Tuning a minibinder against Coxiella IscU

The target is IscU from Coxiella: MQYSKEVLHYFFENVHAGELDKDDPHVRYGEIATSTEGHLFRLYLRCQNDIITEAKFQAYGSVVATAACEYVCRWAEGKTFDEANHLDSDQIQKALNLSSLQVHAALLIERLWKKTLCF

The starting design is a 63-residue minibinder: DEAAEAVRNFVEAFREYAARRERERGIRMRLKVRRDPRTGRFAVEIEFSSADGVSRIYAFLDP

Predicted complex (target, then binder):
Amino acid sequence: MQYSKEVLHYFFENVHAGELDKDDPHVRYGEIATSTEGHLFRLYLRCQNDIITEAKFQAYGSVVATAACEYVCRWAEGKTFDEANHLDSDQIQKALNLSSLQVHAALLIERLWKKTLCF
Amino acid sequence: DEAAEAVRNFVEAFREYAARRERERGIRMRLKVRRDPRTGRFAVEIEFSSADGVSRIYAFLDP
């Protein structure tokens, strides 16, 4: 239940909530939904010359997972696909200073990330 | 109870961030809190508005 200051920062001071045109050939789109938890997350990455130039997300799920989406979007802008491919849940957990009870949110967003970036 | 305390703590944090974000960035934030009667979980909606438009995020408080 307790949220780190990092989680609260990314959650309340988000600037990447939104969408891009998923039918744009330069935009990669991914989504993940869980019926058991009622989570739905969408991720949009605009890519030019194998560089992520703009990221947006739409979220309906836990506070922690939403904060993770914002963190990933901020981190990813300016990255090449090779650099972006190294993102994992451990990086998310450390950046958000997550407790062991919150690890599942980082795993969920890692899965979303890999779906969106993987082709 | 513990659920009510968690909501109060979240609302208190919201007020601090909302005041700072409005002061520093000109973004107004509005919070709505609702309890799902079927599951007992609290849902929050935050509306962000600025000269550039309005956006919203929806989330559940972690148990």

Every structure here is predicted, and every verdict on binding is computed from those structures rather than measured.

The first step is V44T, in the binder's second strand, where Val44 only grazes the target's Phe11. The V44T variant is expected to bind about as well as the starting design, which remains the baseline. Threonine has much the same shape as valine and makes the same glancing contact, so its hydroxyl probably changes little.

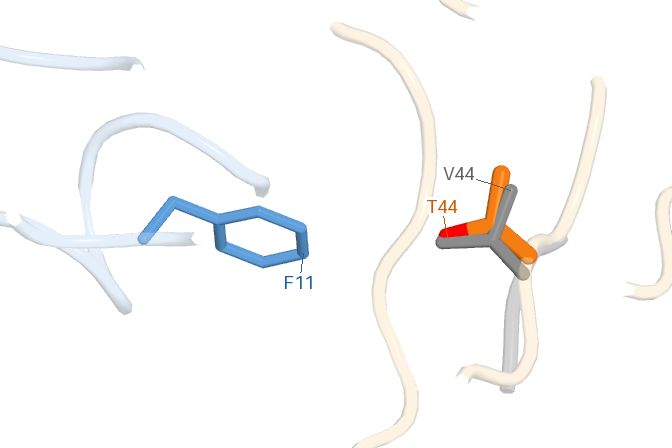
V44T beside the target's Phe11, with the old side chain in gray, the new one in orange and target residues in blue. These views use one predicted model apiece and draw its polar contacts as dashes; the text goes by what most predictions agree on, which may be fewer bonds.

Next comes A59R+L61F. The binder's Ala59, in the third strand, rests against the target's Phe11 and Val63, while Leu61 in the following loop brushes the target's Met1, Tyr3 and Val63. The variant behaves as a severely compromised binder in the prediction and is dropped. It has no reliable docked position, so there are no new contacts to read. A long, charged arginine may not fit where a methyl group met hydrophobic side chains, but the added phenylalanine could share the blame.

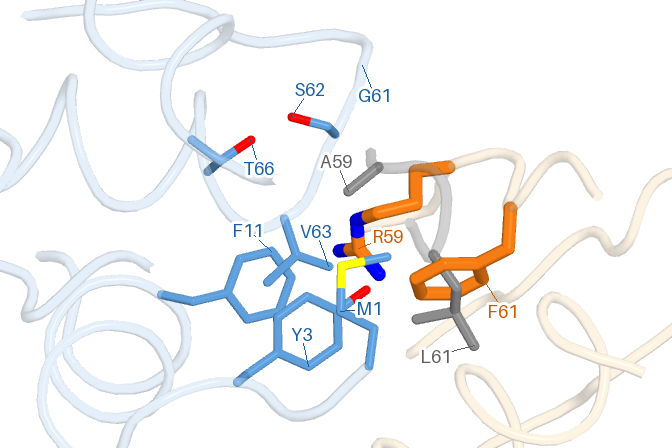
A59R+L61F with target residues including Tyr3, Phe11 and Val63.

F10M+F48E replaces two aromatic residues. The binder's Phe10, on the first helix, nestles among the target's Tyr3, Phe11, Phe12 and Val63, and its Phe48, on the second strand, lies against the target's Asn14. The pair is predicted to weaken binding, so the baseline stays. Met10 keeps the old partners and adds the target's Leu8, but Glu48 leaves Asn14 and only skims Phe12. The binder's Tyr17 also loses the target's Leu8 and His9. Either ring may be missed, and this step cannot say which.

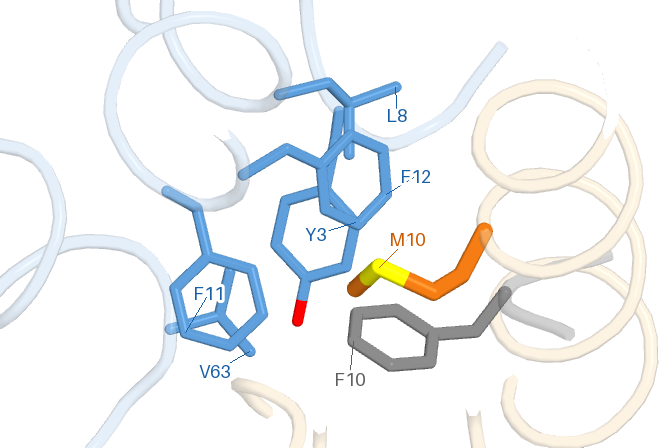
F10M with the target's Tyr3, Leu8, Phe11, Phe12 and Val63.

F10Y adds just a hydroxyl to the binder ring that sits among the target's Tyr3, Phe11, Phe12 and Val63. This variant is expected to bind far less avidly than the baseline and is set aside. Tyr10 still meets the target's aromatic residues but loses Val63. The site seems sensitive to both shape and polarity: a buried hydroxyl needs room and a hydrogen-bond partner, and it may find neither here.

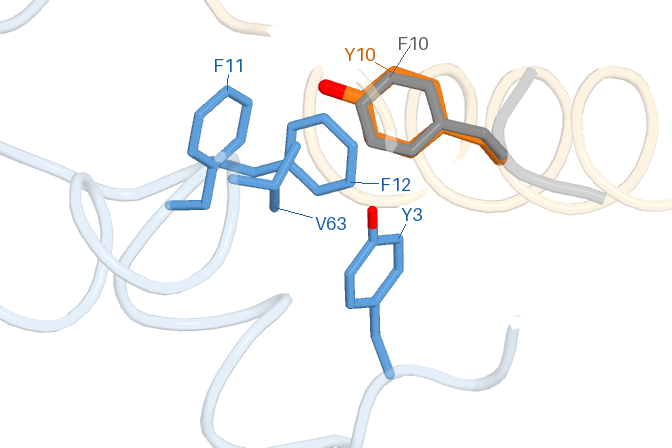
F10Y with the target's Tyr3, Phe11, Phe12 and Val63.

The next step is F48W+F60L. The binder's Phe48 touches the target's Asn14, while Phe60, in the third strand, lies on the target's Gly61 and forms backbone hydrogen bonds with Gly61 and Val63. In the model, the variant behaves as a compromised binder, and neither swap is kept. Trp48 retains Asn14 and adds a hydrogen bond to the backbone of the target's Phe12. Leu60 preserves the backbone pairing, but its side chain meets the target's His39 instead of Gly61. Losing a flat ring over that glycine could be the cost, though the two swaps are not separated.

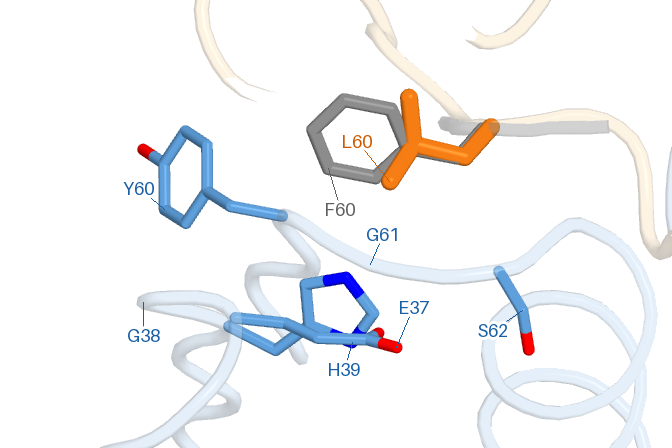
F60L with target residues including His39, Tyr60, Gly61 and Ser62.

A6V+A59K enlarges two binder alanines: Ala6, on the first helix, which hardly reaches the target's Met1, and Ala59, against the target's Phe11 and Val63. The combination is predicted to weaken binding sharply and is discarded. Val6 now contacts the target's Met1 and Tyr3. Lys59 keeps Phe11, gives up Val63, and hydrogen-bonds to the target's Thr66 and Ala59 backbone. Meanwhile, the binder's Ile46 loses the target's Phe12, and its Tyr17 loses His9. The extra bulk may disturb the hydrophobic fit more than new hydrogen bonds can repay.

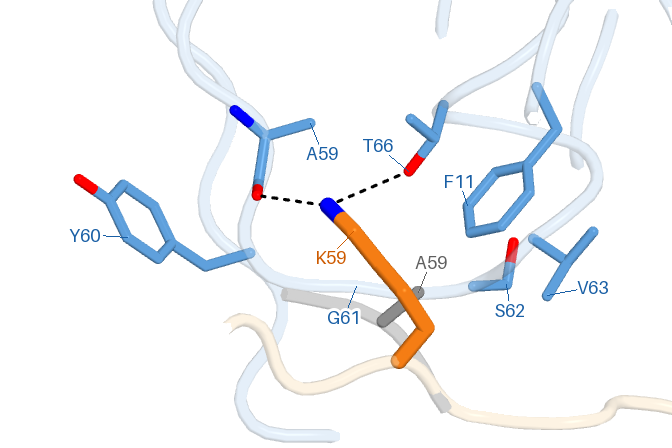
A59K with target residues including Phe11, Ala59, Val63 and Thr66.

F60W changes the binder ring lying over the target's Gly61. The F60W variant is predicted to bind more avidly than the baseline, and it takes over that role. Trp60 maintains the backbone pairing and spreads across the target's His39, Tyr60, Gly61 and Ser62. The binder's Arg41 also picks up a hydrogen bond to the backbone of the target's Glu37. Glycine has no side chain, so it leaves an open patch that a broad indole ring probably covers better than phenylalanine or leucine can.

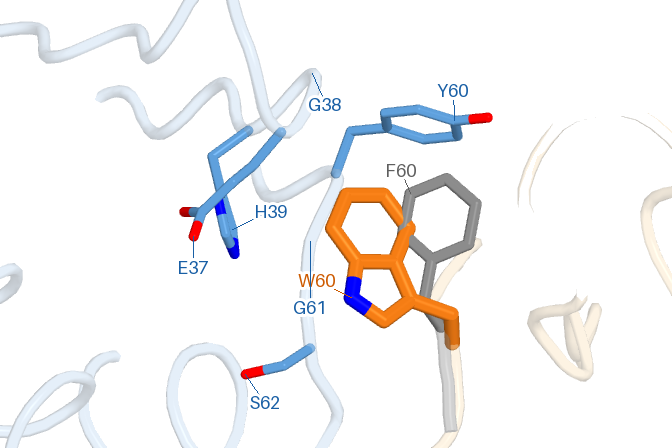
F60W with target residues including Glu37, His39, Tyr60, Gly61 and Ser62.

On top of that comes R20K+R25E, both in the first helix. The binder's Arg20 forms a salt bridge with the target's Glu13, and Arg25 has no lasting contact with the target. The variant behaves as an improved binder in the prediction, so both swaps join F60W in the baseline. Lys20 keeps the salt bridge, while Glu25 puts a negative charge near Glu13, which would ordinarily be unfavorable. The contacts do not explain the gain, and neither swap can claim it alone.

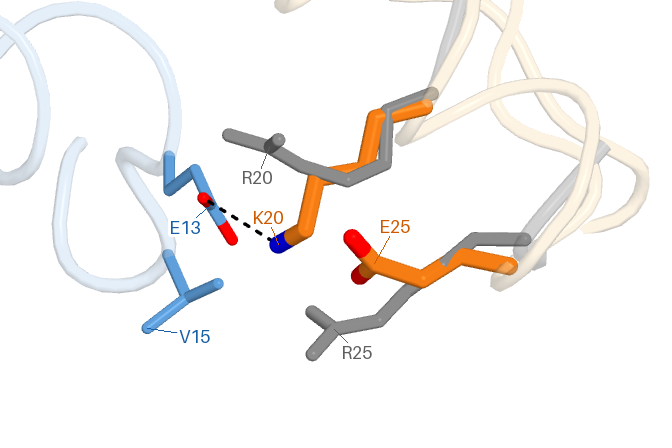
R20K+R25E with the target's Glu13 and Val15.

F14V+D62S alters a helix position and a loop position. The binder's Phe14 leans on the target's Phe12. Its Asp62 now sits against the target's Tyr3 and Val64, with hydrogen bonds to Tyr3, Ser62 and the backbone of Val63 and Val64. Together the swaps are predicted to weaken binding greatly, and the baseline holds. Val14 still touches Phe12, but Ser62 in the binder keeps only its backbone bond to Tyr3. Losing the carboxylate's network is a plausible cause, as is shrinking the side chain at position 14.

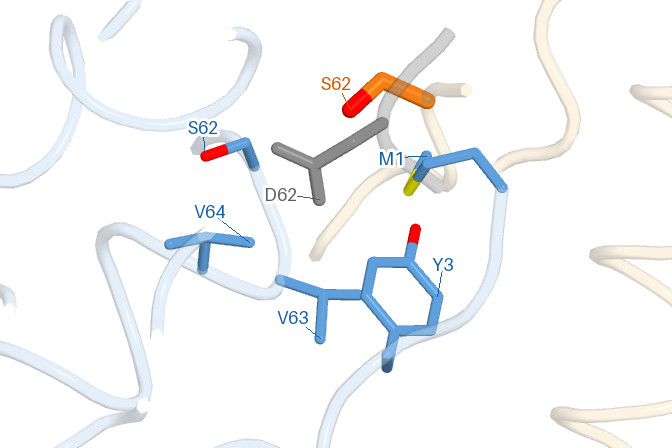
D62S with target residues including Tyr3, Ser62, Val63 and Val64.

A13E+P63K introduces two charges. The binder's Ala13, on the first helix, touches the target's Leu8, and Pro63, at the end of the chain, just reaches the target's Met1. The variant is expected to bind about as well as the baseline and is not carried forward. Glu13 in the binder still meets Leu8, and Lys63 stays in faint contact with Met1. Both positions probably lie near enough to the rim for their charges to remain in water.

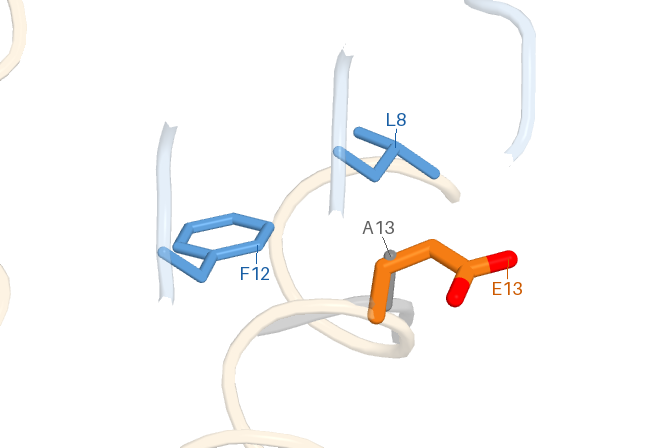
A13E with the target's Leu8 and Phe12.

D62E lengthens the binder's loop aspartate, which hydrogen-bonds to the target's Tyr3, Ser62, Val63 and Val64. In the model, this variant behaves as a binder equivalent to the baseline, so aspartate stays. Glu62 keeps most of the network, losing the bond to Val63 while adding packing against the target's Met1 and Ser62. Set beside the serine variant, this suggests that having a carboxylate matters more than its exact reach.

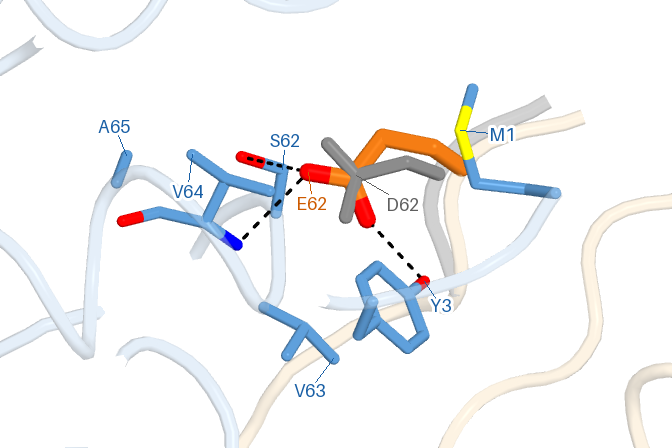
D62E with target residues including Met1, Tyr3, Ser62 and Val64.

F10E+A59D puts acids at the binder's Phe10 and Ala59, both of which contact the target's Phe11 and Val63. The pair is predicted to weaken binding drastically and is rejected. No dependable bound arrangement emerges. Burying carboxylates against hydrophobic side chains means stripping away their water with little in return, a likely problem at either position.

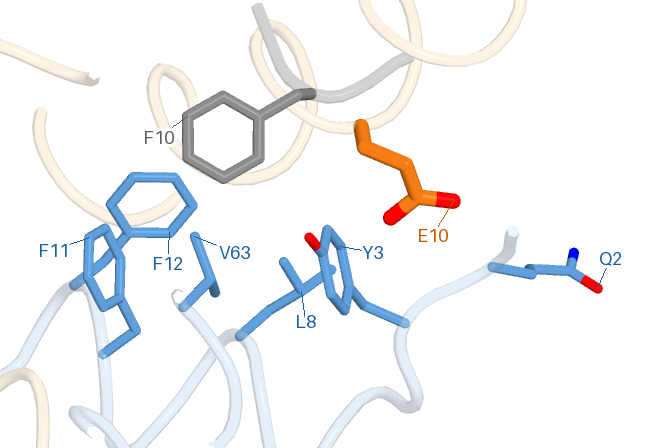
F10E, with the variant laid onto the earlier design's pose, among target residues including Tyr3, Phe11, Phe12 and Val63.

R21K changes a first-helix arginine that lies against the target's Glu13 and hydrogen-bonds to the backbone of its Phe12 and Asn14. The R21K variant is predicted to bind less avidly than the baseline, so arginine stays. Lys21 gives up those backbone bonds for a salt bridge with Glu13, while the binder's Lys20 loses its own bridge and Tyr17 loses the target's Leu8 and His9. Charge alone seems insufficient here. Arginine's broad guanidinium group can span backbone carbonyls in a way that lysine's amine cannot easily match.

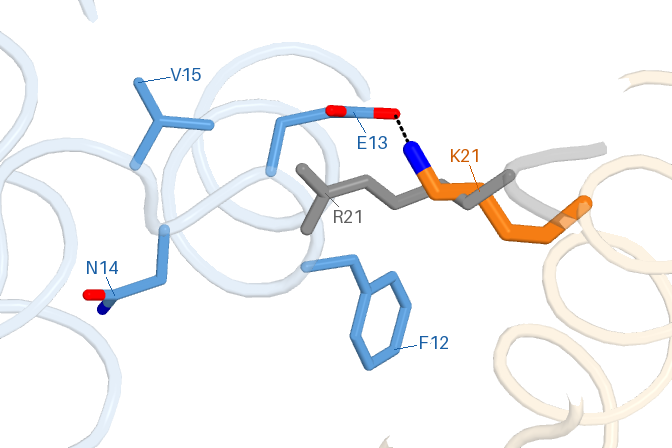
R21K with the target's Phe12, Glu13, Asn14 and Val15.

N9E swaps a first-helix asparagine that has no consistent contact with the target. The variant behaves as the baseline's equal in the prediction and is not adopted. Glu9 only brushes the target's Gln2, probably too lightly to matter.

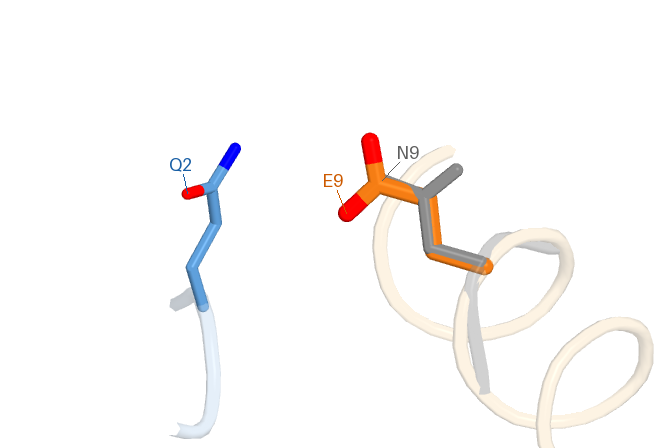
N9E beside the target's Gln2.

F14L+E25L places two leucines in the first helix. The binder's Phe14 rests on the target's Phe12, and Glu25 sits near the like-charged Glu13 of the target. The swaps are predicted to weaken binding heavily, and both are dropped. Leu14 still meets Phe12, and Leu25 makes no persistent contact. The binder's Ala13 loses the target's Leu8, and its Tyr17 loses His9, hinting that the helix sits differently. As with valine, a smaller residue at 14 accompanies a large drop, so the ring may matter, though it never changes alone.

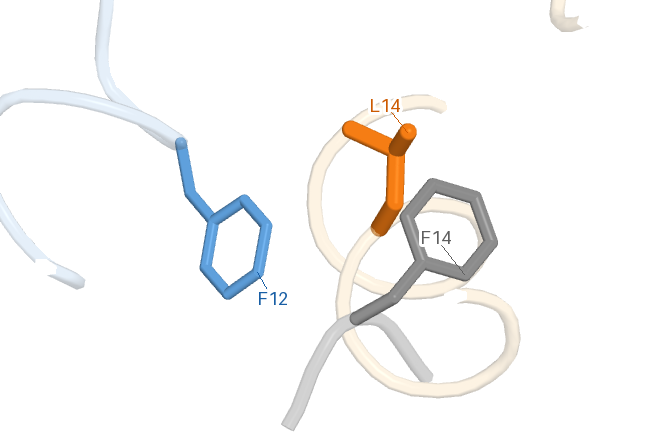
F14L beside the target's Phe12.

Y58K replaces a third-strand tyrosine that lies against the target's Tyr60. The Y58K variant is expected to bind about as well as the baseline, which stays unchanged. Lys58 also lies along Tyr60, and the binder's Arg41 gains a salt bridge with the target's Glu37. Lysine's hydrocarbon stem appears able to stand in for the ring.

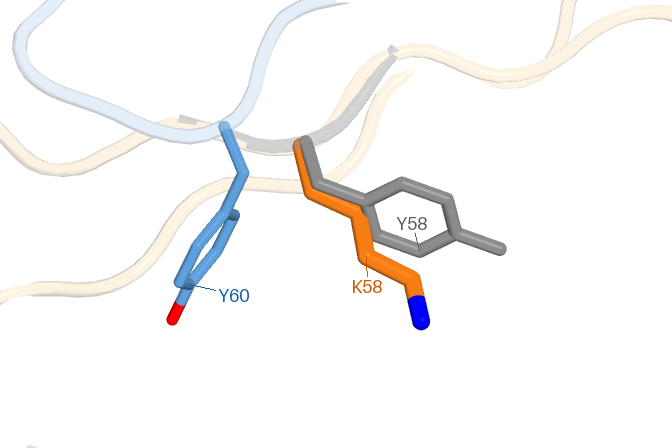
Y58K beside the target's Tyr60.

The best design overall is the start plus R20K+R25E+F60W. It has a confidently modelled interface and is predicted to bind better than the starting design: DEAAEAVRNFVEAFREYAAKREREEGIRMRLKVRRDPRTGRFAVEIEFSSADGVSRIYAWLDP

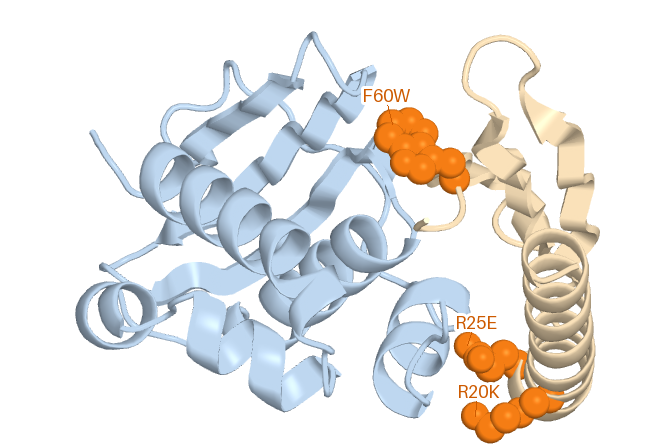
The whole final complex, with the target in pale blue, the binder in pale orange and the side chains that differ from the start as orange spheres.

The predictions favor a binder that covers the target's Tyr3, Phe11, Phe12 and Val63 with closely fitting nonpolar side chains. That means phenylalanine at binder position 10, where even an added hydroxyl is costly, and probably phenylalanine at 14 and a small residue at 59, although those two change only alongside other swaps. The binder's Tyr17, Met29, Ile46 and Ile57 complete the packing around the target's Phe11 and Phe12.

Around that core, the models favor a strand paired with the backbone of the target's Gly61 and Val63, carrying tryptophan at binder position 60. They prefer arginine at 21 to reach the backbone of the target's Phe12 and Asn14, and accept either aspartate or glutamate at 62. Lys20 and Glu25 are favored as a pair, for unclear reasons, while binder positions 9, 13, 44, 58 and 63 tolerate the polar or charged residues tried. The changes to avoid, by these predictions, are polar groups at 10, bulk or charge at 59, smaller side chains at 14, and swaps that give up the hydrogen bonds made from 21 and 62.